The target was the bacterial sulfur carrier protein ThiS: MRVNGKEVALSKNQKLVDFLEINQYDIRKIAIECNGEILPKSTYQEVILNNEDRLEIVRFVGGG

The starting binder was an 81-residue minibinder: SALQEFVRSSYSEAGARKHAKEISRRRGIKDEAGAEETIREVADANPLKGPVSEDEGDEILAKISFALARKFNLPLASPNQ

Folding the sequences together gives this model.
């Protein structure tokens, strides 16, 4: 799996939210694109990462 | 909400300019006009059809976030310890 252009090893059945927590991302402060498509934050709890997935994670511009 | 207000104001020239100025200052973008253009391009590509839902607003802001990061080669999100 690739995250921001870097290869990352996954656990079997790696949940997105657990991956984000382990790597100390704040879900409120990021935006995620998976395989070229923006992931709505409302779907994060349901996403399971695969070894073929590509994530791009950027800082979210929303809020004050 | 503040998110919904931010999204709606991004659809006006004055609001997009204000957001571009603030974002450019916070993220070190020197080309404020380019940032404004990017915000307006995303808004133009994603016309609003009514009240902005939280999911729609979140998606539009994510699109703006990626467009700016790509255009200005901003650092990727990495609170990577």
């Amino acid at each position: 799996m690739r995250v921001n252009g870097k290869e990352v090893a996954l656990s079997k059945n790696q949940k997105l939210v657990d991956f984000l927590e382990i790597n100390q991302y704040d879900i409120r402060k990021i935006a995620i694109e998976c395989n070229g498509e923006i992931l709505p934050k409302s779907t994060y709890q349901e996403v399971i990462l695969n070894n073929e997935d590509r994530l791009e994670i950027v800082r979210f511009v929303g809020g004050g | 909400s503040a998110l919904q207000e931010f999204v709606r104001s991004s659809y006006s020239e004055a609001g997009a300019r204000k957001h571009a100025k603030e974002i450019s200052r916070r993220r070190g973008i020197k080309d404020e006009a380019g940032a404004e253009e990017t915000i307006r391009e995303v808004a133009d590509a994603n016309p609003l059809k009514g009240p902005v839902s939280e999911d729609e607003g979140d998606e539009i802001l994510a699109k703006i976030s990626f467009a700016l990061a790509r255009k200005f080669n901003l650092p990727l999100a990495s609170p990577n310890q």

The site spanned the target's strands around A31–E33 and E56–R59, along with neighboring loops. The binder's fourth helix lay across it, setting F66 against target A31, I32, E33, I38, E56 and V58. Its second helix reached target R59 and V61, and its terminal loop made a backbone hydrogen bond with target I57. All structures and binding effects described here, however plausible, are computed predictions and were not measured. Each design was made from, and compared with, the best one so far, called the parent.

When F66Q was modeled, the complex was greatly destabilized. The parent's phenylalanine lay among target A31, I32, I38 and V58, whereas the glutamine variant could not be placed reliably on the target. A flexible polar amide was probably a poor substitute for a ring covering so much nonpolar surface.

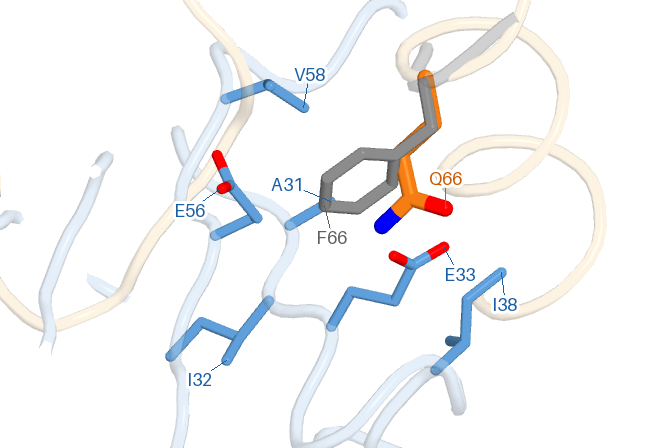
F66Q is overlaid on the parent's pose near target A31, I38 and V58, with the old side chain gray, the new one orange and target residues blue. Throughout, dashed lines are the polar contacts of just the one model drawn; the text follows the consensus of the predictions, so the two can differ.

The design carrying D55Q/L76N roughly matched the parent in predicted binding. Binder position 55, on the fourth helix, grazed target S42 with either side chain, and asparagine in the terminal loop rested on target N4 as leucine had. That contact apparently did not require a hydrophobic residue. Neither mutation was kept.

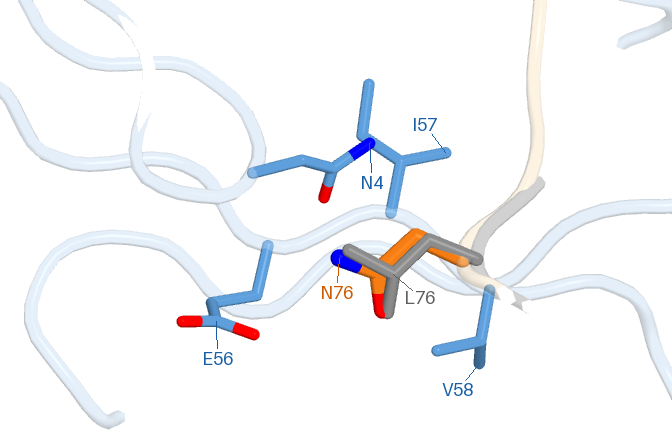
L76N is shown with target N4, E56, I57 and V58.

For L76R, binding was expected to rise. Arginine preserved the contact with target N4 and added a salt bridge to target E56, while binder D58 gained a hydrogen bond to the backbone of target K41. Since neutral asparagine had brought no gain in the previous design, arginine's charge and reach were the likely advantage. This design became the parent.

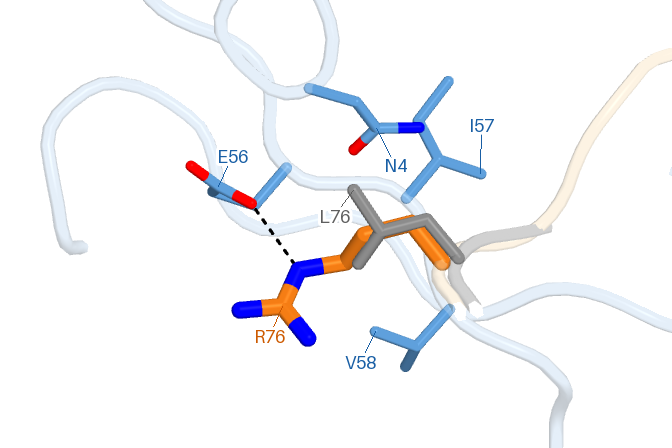
L76R is shown beside target N4 and E56.

Modeling R26E/F66L destabilized the complex. On the binder's second helix, R26 had brushed the target's tail, and glutamate made no lasting contact. Leucine at binder position 66 still met target E33, I38, E56 and V58 but no longer reached A31 or I32. Incomplete filling of this site may have outweighed contacts gained elsewhere, although the two mutations were not separated. Both were dropped.

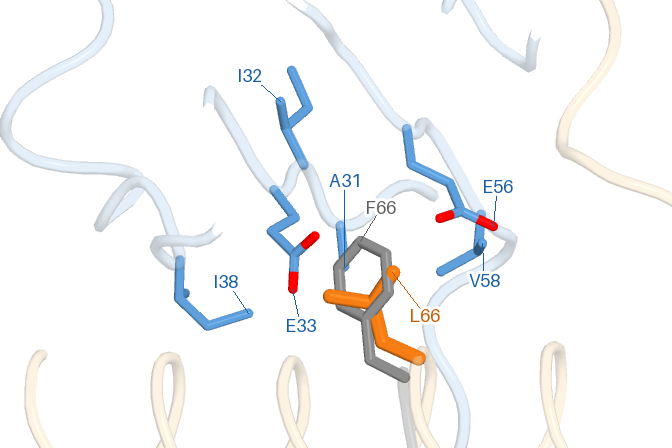
F66L is shown among target A31, I32, E33, I38, E56 and V58.

The binder carrying S65D/F66Y fell far short of the parent in predicted binding, and no dependable bound arrangement emerged. Binder S65 had hydrogen-bonded to the backbone of target V61. Aspartate would put a charge at that close contact, while tyrosine would add a hydroxyl to the closely surrounded ring next door. Either could have been responsible.

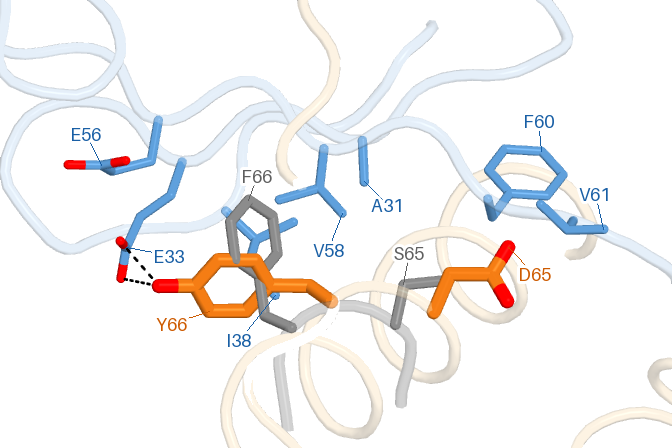
S65D/F66Y is shown with target A31, I38, V58, F60 and V61.

For A69M, binding was predicted to fall. Both side chains touched target V58 from the fourth helix, but with methionine, binder R27 lost target R59 and binder I64 lost target V61, even as other contacts formed. The longer side chain may have shifted a helix that alanine allowed to sit close, and the parent was retained.

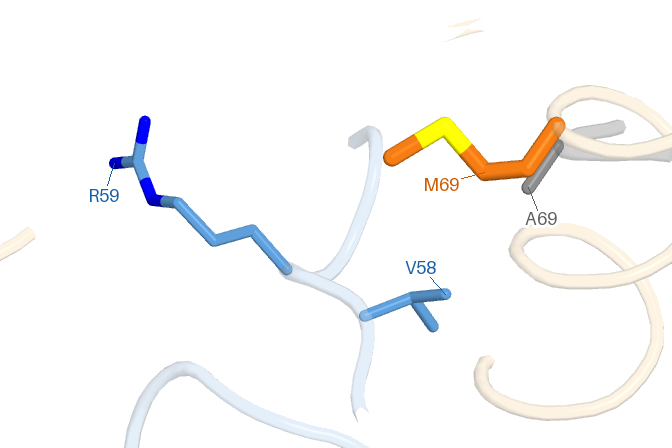
A69M is shown next to target V58 and R59.

When D55N was modeled, the stability of the complex was essentially unaffected. In this parent, binder D55 hydrogen-bonded to target S42, which asparagine only skimmed. Binder D58 also lost hold of target K41, while new packing appeared around target F60–G62. These polar contacts were perhaps worth little, or were compensated. The mutation was not kept.

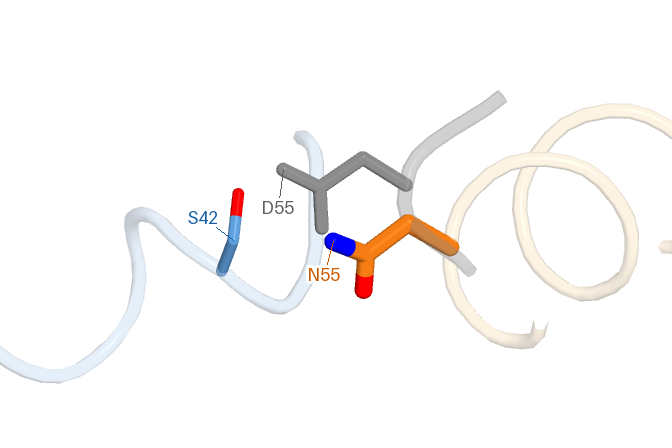
D55N is shown beside target S42.

The design with R26T was also about level with the parent in predicted binding, and was set aside. Arginine had made only glancing contact with target V61, G63 and G64, and threonine made none that persisted. This tolerance suggested that F66L had been the costly part of R26E/F66L, though glutamate need not behave like threonine.

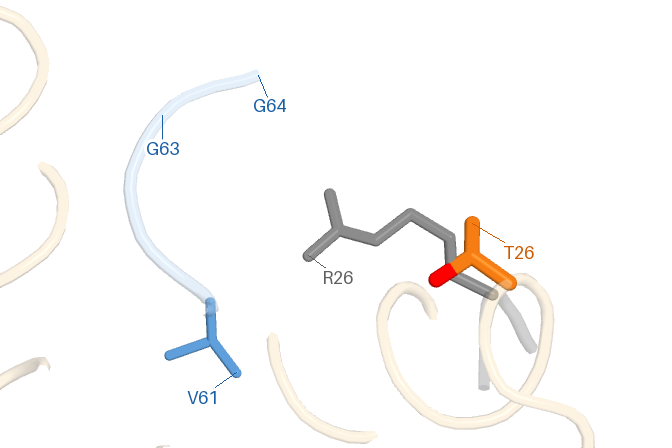
R26T is shown with target V61, G63 and G64.

For I23D, binding was expected to fall. Isoleucine on the binder's second helix had rested against target V61. Aspartate hardly reached that valine, and binder S65 stopped packing against it too. A short, charged side chain was presumably ill suited to covering a hydrophobic one, and isoleucine stayed.

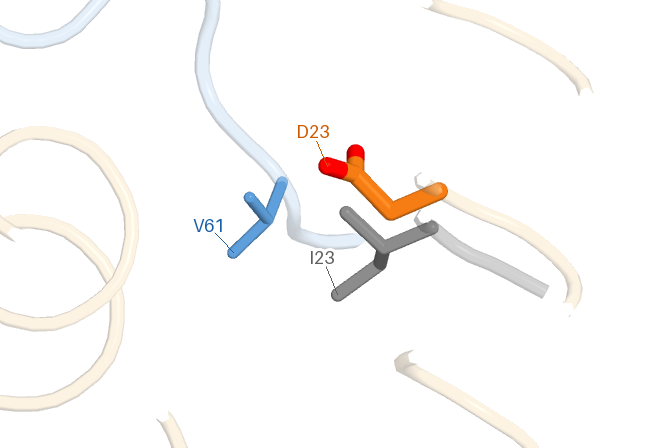
I23D is shown next to target V61.

With A62Y, the modeled complex was destabilized. Alanine on the fourth helix had touched only target I38. Tyrosine also reached target A31, K41 and F60, and hydrogen-bonded to target Y44 and the backbone of I30, while binder D58 lost its contacts with target K41. The added contacts did not explain the outcome, though accommodating the large ring may have cost more than they returned. The parent stood.

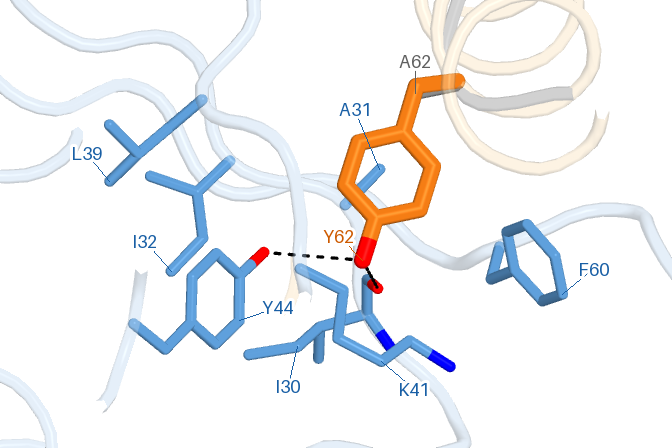
A62Y is shown among target I30, A31, K41, Y44 and F60.

The binder carrying S65A/F66W greatly underperformed the parent in predicted binding and had no well-defined position on the target. Alanine removed the serine hydroxyl beside the backbone of target V61, and tryptophan may have been too large for the space phenylalanine occupied. Their individual costs could not be told apart.

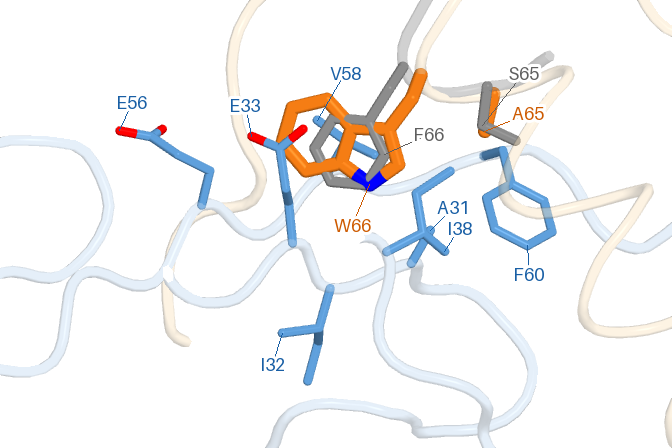
S65A/F66W is shown with target A31, I32, I38, V58 and F60.

For F66N, predicted binding fell steeply, again without a trustworthy model of the complex. Like glutamine, asparagine replaced the ring against the target's strands with a polar amide. These single mutations gave the clearest evidence that the interface depended on binder F66, most likely through hydrophobic packing.

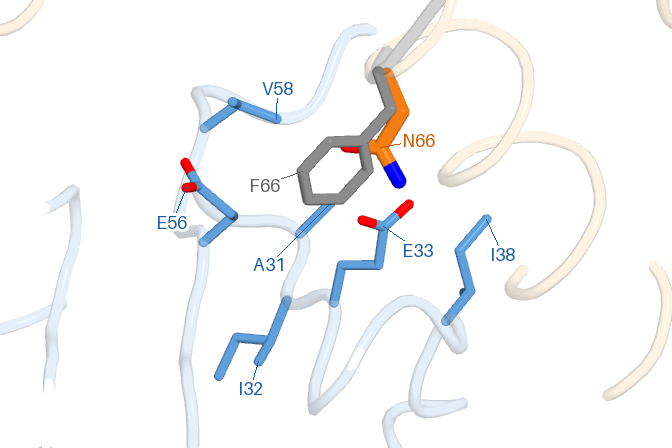
F66N is overlaid on the parent's pose near target A31, I32, I38 and V58.

When R27L was modeled, the complex was stabilized. Arginine on the binder's second helix had lain against target R59, bringing two positive charges together. Leucine kept the contact and probably relieved the repulsion, since the hydrocarbon stem of an arginine can make a good partner for a nonpolar side chain. Binder L61 also took over from S65 in packing against target V61. This design, R27L/L76R, became the parent.

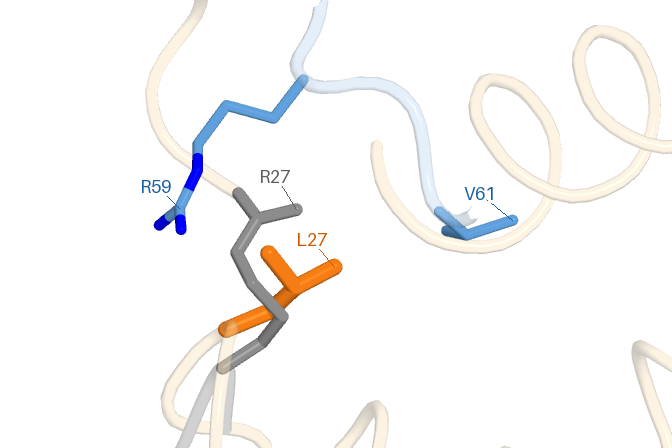
R27L is shown with target R59 and V61.

The design carrying E32S/A77V approximately matched the parent in predicted binding. Binder position 32, on the third helix, had no stable target contact in either form. In the terminal loop, valine kept alanine's backbone hydrogen bonds and added contacts with target Y25 and R59, but binder N80 lost a backbone hydrogen bond to target Q24. The gains and loss may have canceled, and neither mutation was carried forward.

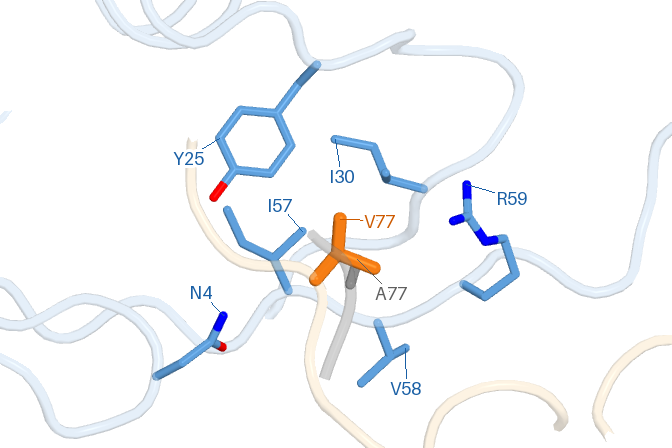
A77V is shown among target N4, Y25, I57, V58 and R59.

For E59I, binding was expected to rise. Glutamate on the fourth helix had only grazed target I38, whereas isoleucine settled against target P40. Neighboring binder D58 also met that proline and regained its hydrogen bond to the backbone of target K41. Proline's nonpolar ring likely suited a branched hydrocarbon better than a carboxylate. The mutation joined the parent.

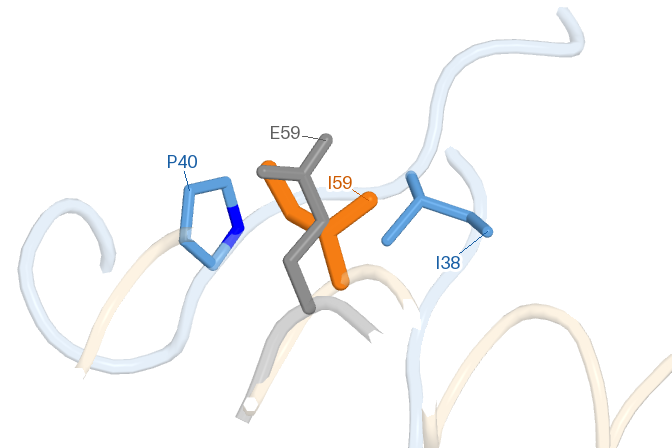
E59I is shown beside target I38 and P40.

Modeling F6M/G57A stabilized the complex. On the binder's first helix, phenylalanine had scarcely reached target V61, while methionine lay against both V61 and G62, and binder L3 gained contact with target G62. Methionine's flexibility may have helped it fit the target's tail. Binder position 57 made no lasting target contact before or after, but alanine favors helices more than glycine does and could have steadied the fourth helix. Neither mutation was tested alone, and both were kept.

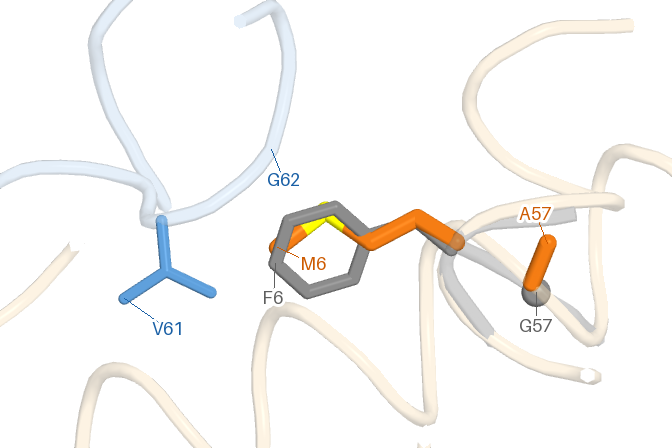
F6M/G57A is shown with target V61 and G62.

The best design overall carried F6M/R27L/G57A/E59I/L76R. It had a confidently modeled interface and ranked far above the start in predicted binding: SALQEMVRSSYSEAGARKHAKEISRRLGIKDEAGAEETIREVADANPLKGPVSEDEADIILAKISFALARKFNLPRASPNQ

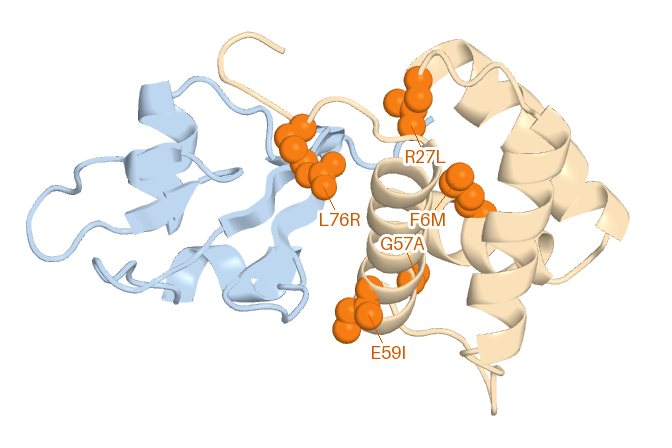
The final complex is shown with the target pale blue, the binder pale orange and the side chains that differ from the start as orange spheres.

Against ThiS, the predictions favored phenylalanine at binder position 66 as the anchor on the target's strands, flanked by small alanines at 62 and 69. Binder S65 supplied a hydrogen bond to the target's backbone, though its value was never isolated. Around this center, they favored nonpolar side chains: binder I23 on target V61, binder L27 on target R59, binder I59 on target P40, and binder M6, introduced together with A57, on target V61 and G62. Positive charge was favored at binder position 76, within reach of target E56, while binder positions 26, 32, 55 and 77 tolerated some change without benefit.

The predictions argued against replacing binder F66, especially with a polar amide, and against bulk at binder positions 62 and 69, aspartate at binder position 23, or a positive charge facing target R59. Side chains that suited the local space and chemistry fared better than those that merely touched more of the target.